Scientist: The target is a bacterial HNH nuclease domain-containing protein, possibly just one domain of it. Its site combines a loop bearing aromatic side chains with neighbouring helices, and the binder is an antibody Fv.

Target sequence: MSITYIPVALRRLVEERAKYRCEYCLLSANLSFFSHEIDHIIAEKHGGKTEANNLAYTCWRCNQYKGTDLGSFDPQTGDFCFLFNPRIQEWDKHFEVNNFQMLGLTAIGRTTVKLLQLNNDERIAERERLSQI

Starting Fv: VH: EVQLVQSGAEVKKPGSSVKVSCKASGGNYISLASSWVRQAPGQGLEWMGVIYLLPGGTDYAQKFQGRVTITADESTSTAYMELSSLRSEDTAVYYCARTVVSVSGRVDEYWGQGTLVTVSS VL: NFMLTQPHSVSESPGKTVTISCTRSSGGIGGGYVQWYQQRPGSAPTTVIYRADNRASGVPDRFSGSIDSSSNSASLTISGLKTEDEADYYCQSGDNKRMTMVFGGGTKLTVL

Here is the predicted structure of the unmutated complex.
């Protein structure tokens, strides 16, 4: 596997900026069995740079489901849509958590919820269990 | 402090199955995962598999795929490992380990005392 | 599939520093999936280091873990070596894509 080295200072910036939560699903790093990762929002495969404005802190599931994808099709409209970008978009405008489900409020939000599988059974169960703390 | 207590030693015949239990007690915590590891006499540690208590699911080492089943009953804080189609080379001490997060946010891992399973004809 | 290679044994005098290496054969060494375990004879393993460089509760600060991506390896370093540190030490690592874990072969530490 080839991984671009991320300097310690840059890694720290990304983690602290995210307040140690996944920037897609908001899962805290301390509540995940697997470490959160620093992910290129625009993958290196697509020419994305290793810079603070192209990096996101992600849980292992969001990282896995996103892969190198830049976008997908909105399940409501069928139109192509880029995924949510935590560096330029506000989370609260695109998502809402209701009854342990992540609701997409916009085409970008719905596309992201579907592609990252934010509402599969285990992720909903995880949110429910964490609410009981 | 979390304590893990495993079921007692077992002697089994080839071709049979064994189910080892691992009960967690003590402390305030959230369980993230329960892992199973074995150690044959005079040998090193060998990872068998894990059940993820948060977010859910299981993974098994390829060597044991199809023969091992790991389950959990969180109402009793007990994890189980069942190994089927036993052979003499399955003779080992079987350990459980549990990864937890305390109320302070600290991640810790605790180990059971081990369960000797002897497979002989 | 990958392997983790550890030296079979290391020895050092009390008060000195020892480093035990753990080299991954293929795929990247994953910091968040690297753990270190101590096992004294006749006892269950105990966790010394989790997620590459975090000490488990009750582990003295003379134990430390590190990752070297250029050599694709992890290291356990024990400074101020004590006779009580004499034990077998195992590294463990996995792949976040495969969610499977592998142990290294183990290293017997002797304190003379």
């Amino acid at each position: 596997m080839s991984i671009t080295y991320i300097p310690v200072a840059l890694r720290r910036l990304v983690e602290e900026r995210a307040k140690y939560r996944c920037e897609y699903c908001l899962l805290s790093a301390n509540l995940s069995f697997f470490s959160h990762e620093i992910d290129h929002i625009i993958a290196e495969k697509h020419g994305g740079k290793t810079e603070a404005n192209n990096l996101a802190y992600t849980c292992w599931r969001c990282n896995q489901y996103k892969g190198t994808d830049l976008g997908s099709f909105d399940p409501q409209t069928g139109d192509f849509c880029f995924l949510f970008n935590p560096r330029i978009q506000e989370w609260d405008k695109h998502f809402e958590v209701n009854n342990f489900q992540m609701l997409g409020l916009t085409a970008i939000g719905r596309t992201t919820v579907k592609l990252l599988q934010l509402n599969n059974d285990e992720r909903i169960a995880e949110r429910e269990r964490l609410s009981q703390i | 402090e979390v304590q893990l207590v495993q079921s007692g030693a077992e002697v089994k015949k080839p071709g049979s199955s064994v189910k080892v239990s691992c009960k967690a007690s003590g402390g305030n915590y959230i369980s993230l995962a329960s892992s199973w590891v074995r150690q044959a006499p005079g040998q090193g540690l060998e990872w068998m598999g894990v059940i993820y208590l948060l977010p859910g699911g299981t993974d098994y080492a390829q060597k044991f795929q199809g023969r091992v089943t790991i389950t959990a009953d969180e109402s009793t804080s007990t994890a189980y490992m069942e190994l089927s189609s036993l052979r003499s080379e399955d003779t080992a001490v079987y350990y459980c380990a549990r990864t937890v997060v305390s109320v302070s946010g600290r991640v810790d891992e605790y180990w059971g005392q081990g369960t000797l399973v002897t497979v002989s004809s | 599939n990958f392997m983790l290679t550890q030296p079979h044994s290391v020895s050092e005098s009390p008060g000195k520093t020892v480093t035990i290496s753990c080299t991954r054969s293929s795929g990247g060494i994953g910091g968040g999936y690297v753990q270190w375990y101590q096992q004294r004879p006749g006892s269950a393993p105990t966790t010394v280091i989790y997620r590459a460089d975090n000490r488990a509760s009750g582990v003295p600060d003379r134990f430390s873990g590190s990752i070297d991506s250029s050599s694709n390896s992890a290291s356990l370093t024990i400074s101020g070596l004590k006779t009580e540190d004499e034990a077998d030490y195992y590294c463990q690592s996995g792949d976040n894509k495969r969610m499977t874990m592998v142990f290294g072969g183990g290293t017997k530490l002797t304190v003379l």

Colleague: Every structure and binding effect here is computed, not measured. Numbering runs sequentially along each chain. Antibody residues are marked heavy or light, and the rest are the target's. The parent is the best design so far.

Scientist: Heavy P55 in CDR-H2 rests against E126, and light G32 in CDR-L1 grazes S35. With heavy P55Y and light G32N, would binding suffer?

Colleague: No, predicted binding improves greatly, and this mutant becomes the parent. Heavy Y55 hydrogen-bonds to R61 and lies against R61 and E122, while light N32 still only grazes S35. The tyrosine's reach and hydroxyl may help, though neither mutation is tested alone.

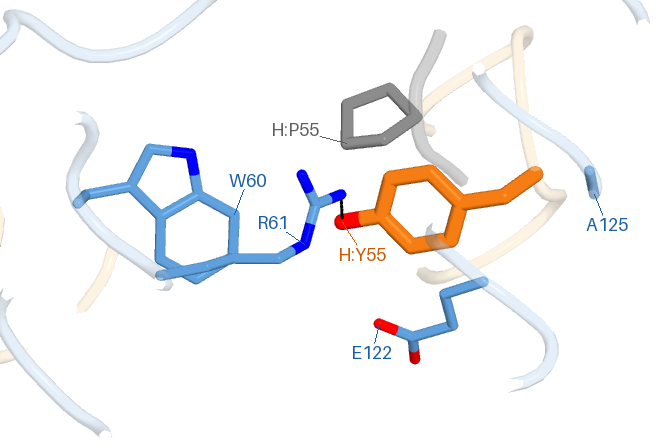
Heavy P55Y, with the old side chain gray, the new one orange, and target W60, R61, E122 and A125 blue. Only one of the repeated predictions is pictured each time, with dashes for its possible hydrogen bonds; the text counts only contacts that most of the models share.

Scientist: In this parent, light R51 in CDR-L2 hydrogen-bonds to the backbone of A29 and S32. Light N96 in CDR-L3 bonds to the S35 backbone and touches F34. Which way does binding move with light R51D and N96Y?

Colleague: Sharply downward, in the prediction. No reliable pose emerges, so new contacts are unknown. Aspartate cannot donate arginine's hydrogen bonds, and tyrosine may crowd the target loop.

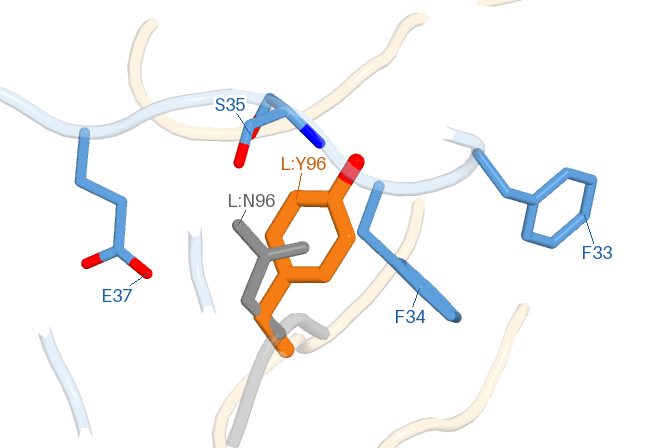
Light N96Y beside target F33, F34, S35 and E37.

Scientist: Light M99, also in CDR-L3, lies against F34 and W60. How does light M99D, paired with light N96P at that S35 bond, compare with the parent?

Colleague: It is predicted to bind worse. Light P96 touches F34 but lacks the hydrogen bond, and light D99 has no lasting contact, although heavy L32 gains one with target F33. A short carboxylate probably covers aromatic rings poorly, but either mutation could be responsible.

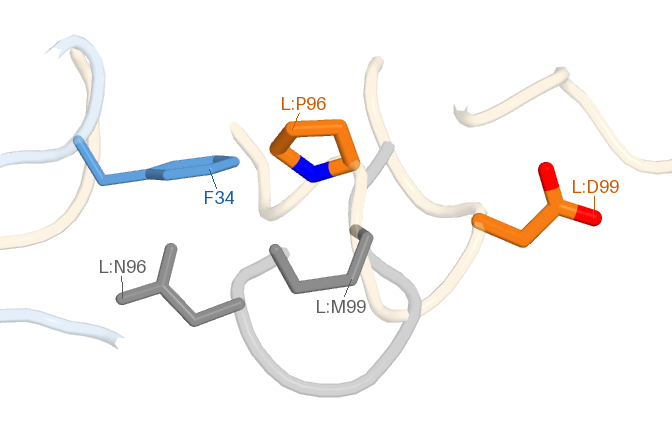
Light N96P and M99D with target F34.

Scientist: In CDR-H1, heavy I30 touches I133 and heavy L32 touches L31. Is heavy I30W with L32F an improvement?

Colleague: No, it is a large predicted step backward, with no trustworthy pose. Both side chains stay hydrophobic, so the trouble may be fitting bulky rings where smaller, branched groups sit.

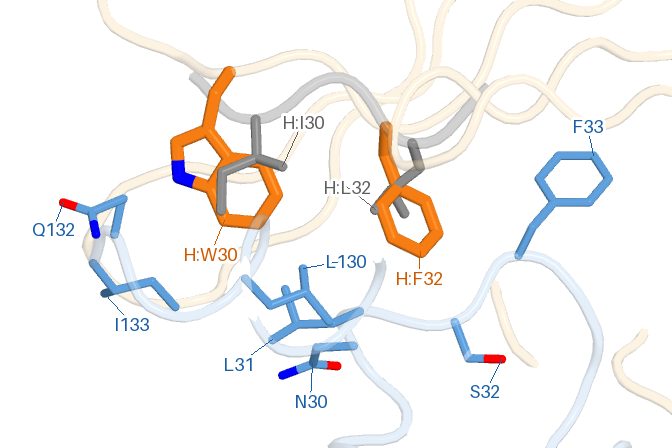
Heavy I30W and L32F near target L31, F33, L130 and I133.

Scientist: Light G30 in CDR-L1 just brushes R11. Does light G30W reduce affinity when combined with light N96F, at the F34 and S35 contact?

Colleague: Yes, predicted affinity drops steeply, and the antibody's placement becomes uncertain. Phenylalanine cannot make asparagine's side-chain hydrogen bond, and tryptophan may strain a loop shaped around glycine. Their effects cannot be separated.

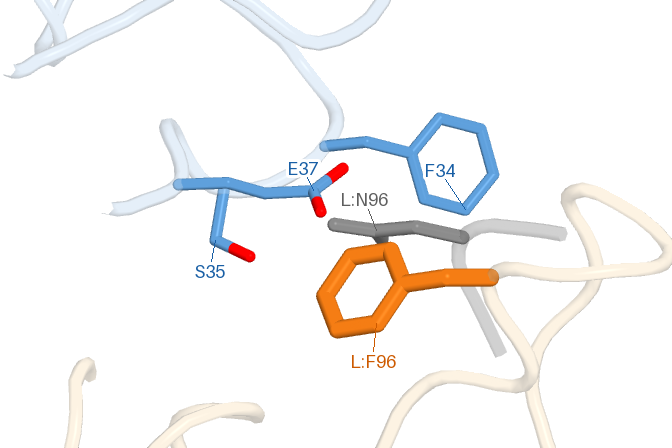
Light N96F beside target F34, S35 and E37.

Scientist: Heavy Y55 bonds to R61 and touches E122. Would you call heavy Y55R beneficial, detrimental or neutral?

Colleague: Detrimental to predicted binding. Heavy R55 forms a salt bridge with E122 and touches W60 and E126, while heavy L54 gains a backbone hydrogen bond to R129. However, the new positive charge sits near R61, and light N96 loses its S35 bond. Repulsion and that loss plausibly outweigh the gains.

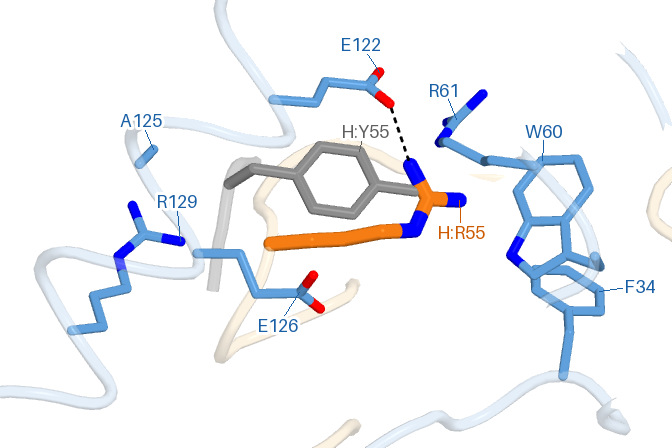
Heavy Y55R among target W60, R61, E122 and E126.

Scientist: In CDR-L3, light M99 covers F34 and W60, and light M101 covers target F33 and F34. Would binding suffer with light M99E and M101L?

Colleague: Yes, it is expected to suffer badly, and no dependable pose remains. An acid may again be a poor partner for this aromatic patch, or branched leucine may fit less well than flexible methionine.

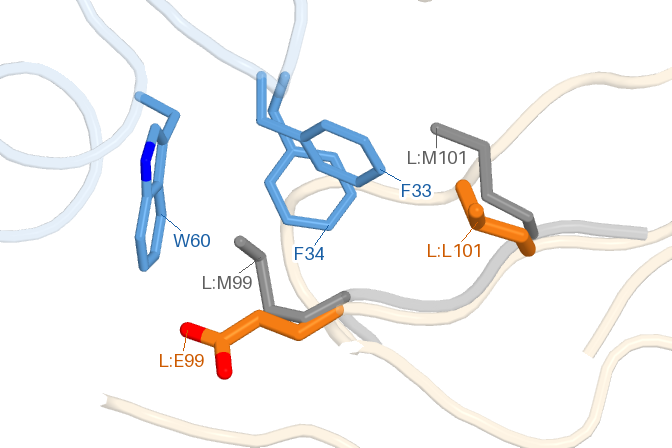
Light M99E and M101L with target F33, F34 and W60.

Scientist: Heavy L54 in CDR-H2 nestles against E126, R129 and L130, whereas light D95 in CDR-L3 makes no consistent contact. In which direction do heavy L54G and light D95G take binding?

Colleague: Far downward, as computed, leaving the pose unresolved. Glycine removes the side chain that covers the target helix, and it could also loosen either antibody loop.

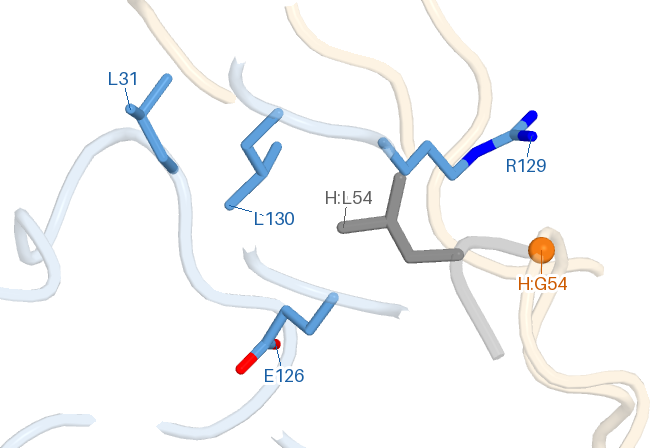
Heavy L54G near target L31, E126, R129 and L130.

Scientist: Light N96 holds the S35 backbone, and light M101 meets target F33 and F34. After light N96T and M101V, how does the mutant compare with the parent?

Colleague: Its modelled binding is far worse, with no pose firm enough to read. Both replacements are shorter and branch close to the backbone, so they may not reach their partners.

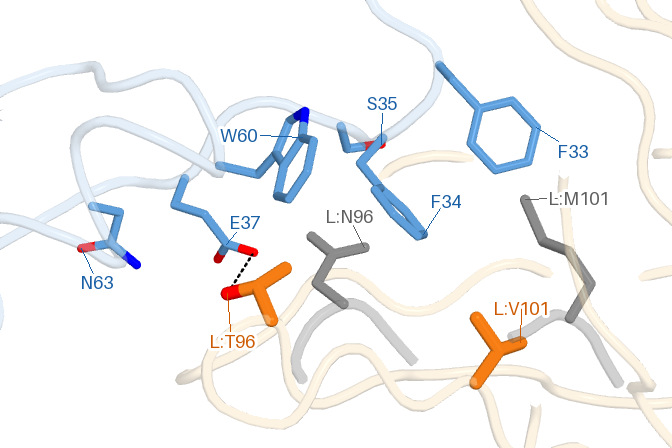
Light N96T and M101V with target F33, F34, S35, E37 and W60.

Scientist: Heavy L32 contacts L31, and light Y33 in CDR-L1 leans on S35. Does heavy L32M with light Y33N improve on the parent?

Colleague: No, the prediction is a major setback, without a credible pose. Losing tyrosine's broad ring, leucine's shape, or both could weaken the fit around the target loop.

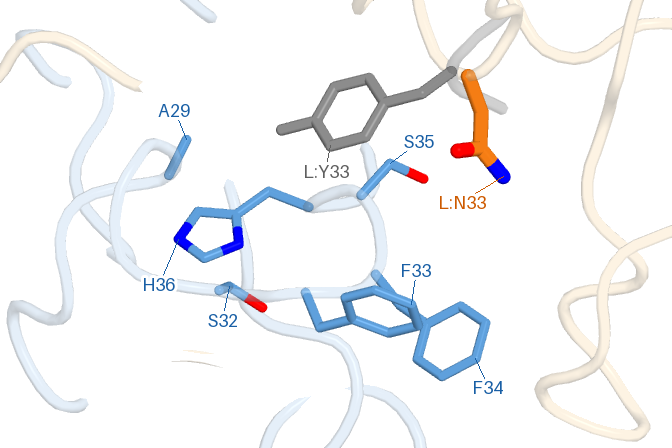
Light Y33N beside target S32, F33, F34, S35 and H36.

Scientist: Does light G30A alone, at that glancing contact with R11, reduce affinity?

Colleague: No, predicted affinity seems steady, and the parent stays. Light A30 has no persistent contact. Heavy V101 picks up N30, and light Y33 moves from S35 to target F33. Meanwhile, heavy V50 loses target F33 and light N96 loses its S35 bond. These changes may roughly cancel.

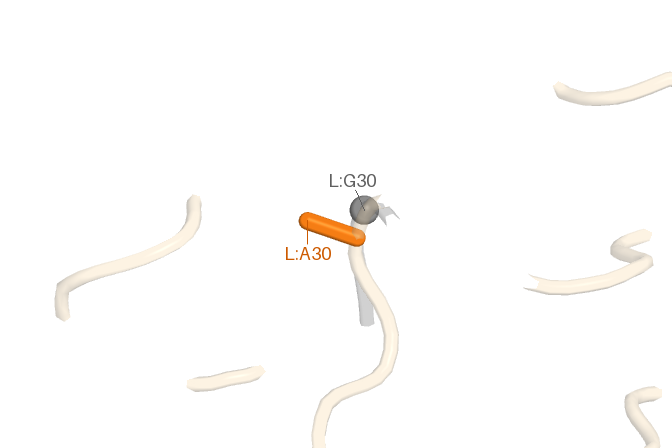
Light G30A, with no target residue near enough to draw.

Scientist: Heavy V107 in CDR-H3 touches N30. Is heavy V107M beneficial, detrimental or neutral?

Colleague: Neutral by prediction, so it is not kept. Heavy M107 still touches N30, and its extra length apparently finds nothing more to grip.

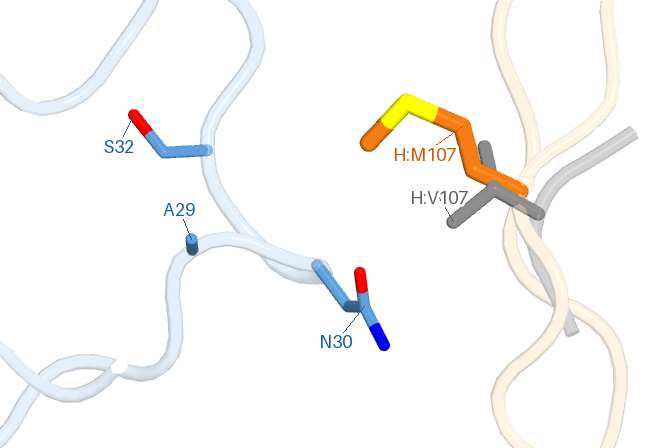
Heavy V107M near target A29, N30 and S32.

Scientist: If light M99R replaced the methionine lying against F34 and W60, would binding suffer?

Colleague: No, it is predicted to improve, making this the new parent. Light R99 keeps both partners, and heavy V101 gains a contact with N30. Arginine is long like methionine, and its positive charge can interact favorably with aromatic faces. That inference also fits the poorer mutants carrying acids here.

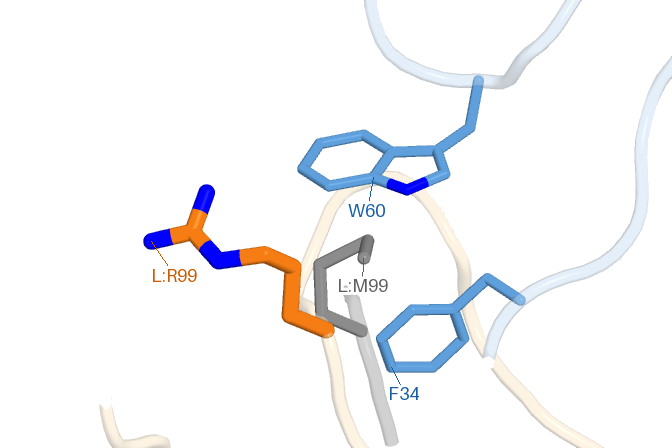
Light M99R with target F34 and W60.

Scientist: Heavy A33 in CDR-H1 touches target F33, while heavy Y55 bonds to R61 and contacts E122. Which way does binding go with heavy A33F and Y55S?

Colleague: Upward, in the prediction, and both mutations join the parent. Heavy F33 spreads across target L31, S32 and F33, while heavy S55 keeps only E122. The pose shifts: heavy W47 meets target F33, heavy V101 trades N30 for I133, and light Y33 hydrogen-bonds to E15. Heavy Y52 leaves F34, and heavy T99 leaves target F33. The added ring may fill spare room while serine permits the shift, but neither mutation can take sole credit.

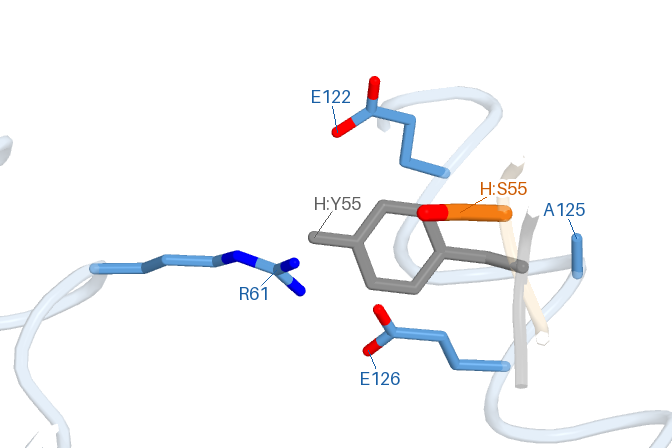
Heavy Y55S near target R61, E122, A125 and E126.

Scientist: Heavy S55 now sits against E122. Following heavy S55A, how does binding compare with the parent's?

Colleague: It is predicted to be weaker, so serine stays. Heavy A55 still touches E122, so the contacts do not explain the loss. A hydroxyl, which serine shares with tyrosine, may suit these charged surroundings.

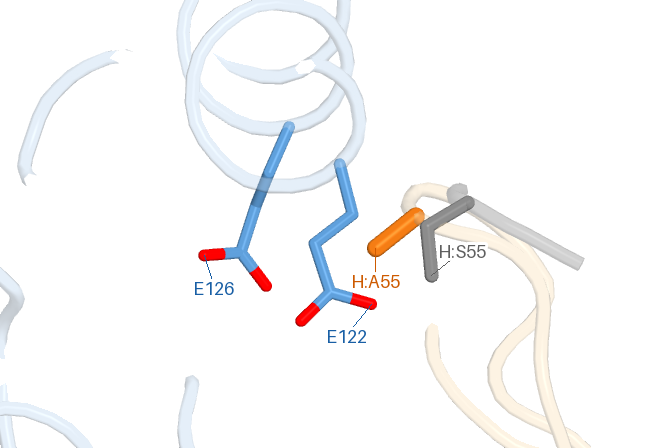
Heavy S55A with target E122 and E126.

Scientist: Which design ranks highest overall?

Colleague: The one carrying heavy A33F and P55S with light G32N and M99R. It is predicted to bind far better than the start, and its interface is modelled with confidence.

Its sequence: VH: EVQLVQSGAEVKKPGSSVKVSCKASGGNYISLFSSWVRQAPGQGLEWMGVIYLLSGGTDYAQKFQGRVTITADESTSTAYMELSSLRSEDTAVYYCARTVVSVSGRVDEYWGQGTLVTVSS VL: NFMLTQPHSVSESPGKTVTISCTRSSGGIGGNYVQWYQQRPGSAPTTVIYRADNRASGVPDRFSGSIDSSSNSASLTISGLKTEDEADYYCQSGDNKRRTMVFGGGTKLTVL

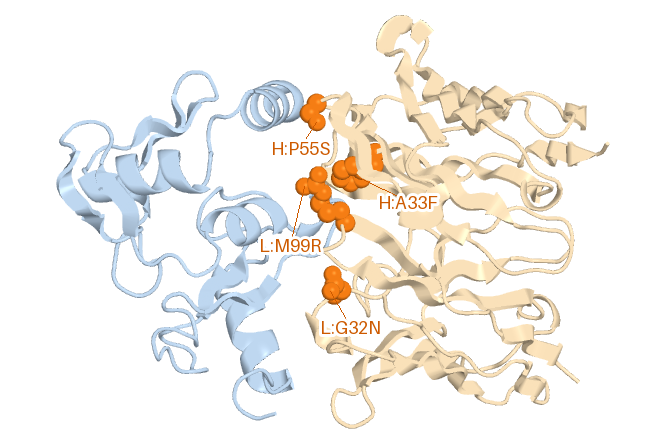
The whole final complex, with the target pale blue, the antibody pale orange, and side chains that differ from the start as orange spheres.

Scientist: What does this target want from a binder?

Colleague: The predictions favor covering the aromatic patch of target F33, F34 and W60. Heavy F33, W47, V50 and Y52 and light M101 supply rings and hydrophobic surface, while light 99 does best with a long, positive arginine. Nearby polar groups get hydrogen-bonding partners: light N96 for the S35 backbone and E37, and light Y33 for E15, Y57 and S35.

Around that patch, they favor keeping aliphatic side chains, with heavy I30 on I133, heavy L32 on L31, and heavy L54 along E126, R129 and L130. At heavy 55, they lean toward an uncharged, hydroxyl-bearing residue, with serine preferred over alanine alongside heavy F33.

They disfavor arginine at heavy 55, close to R61. Less certainly, because the evidence comes from paired mutations, they argue against acids at light 51 or 99, large rings at heavy 30 and 32, glycine at heavy 54, and replacing light Y33, N96 or M101.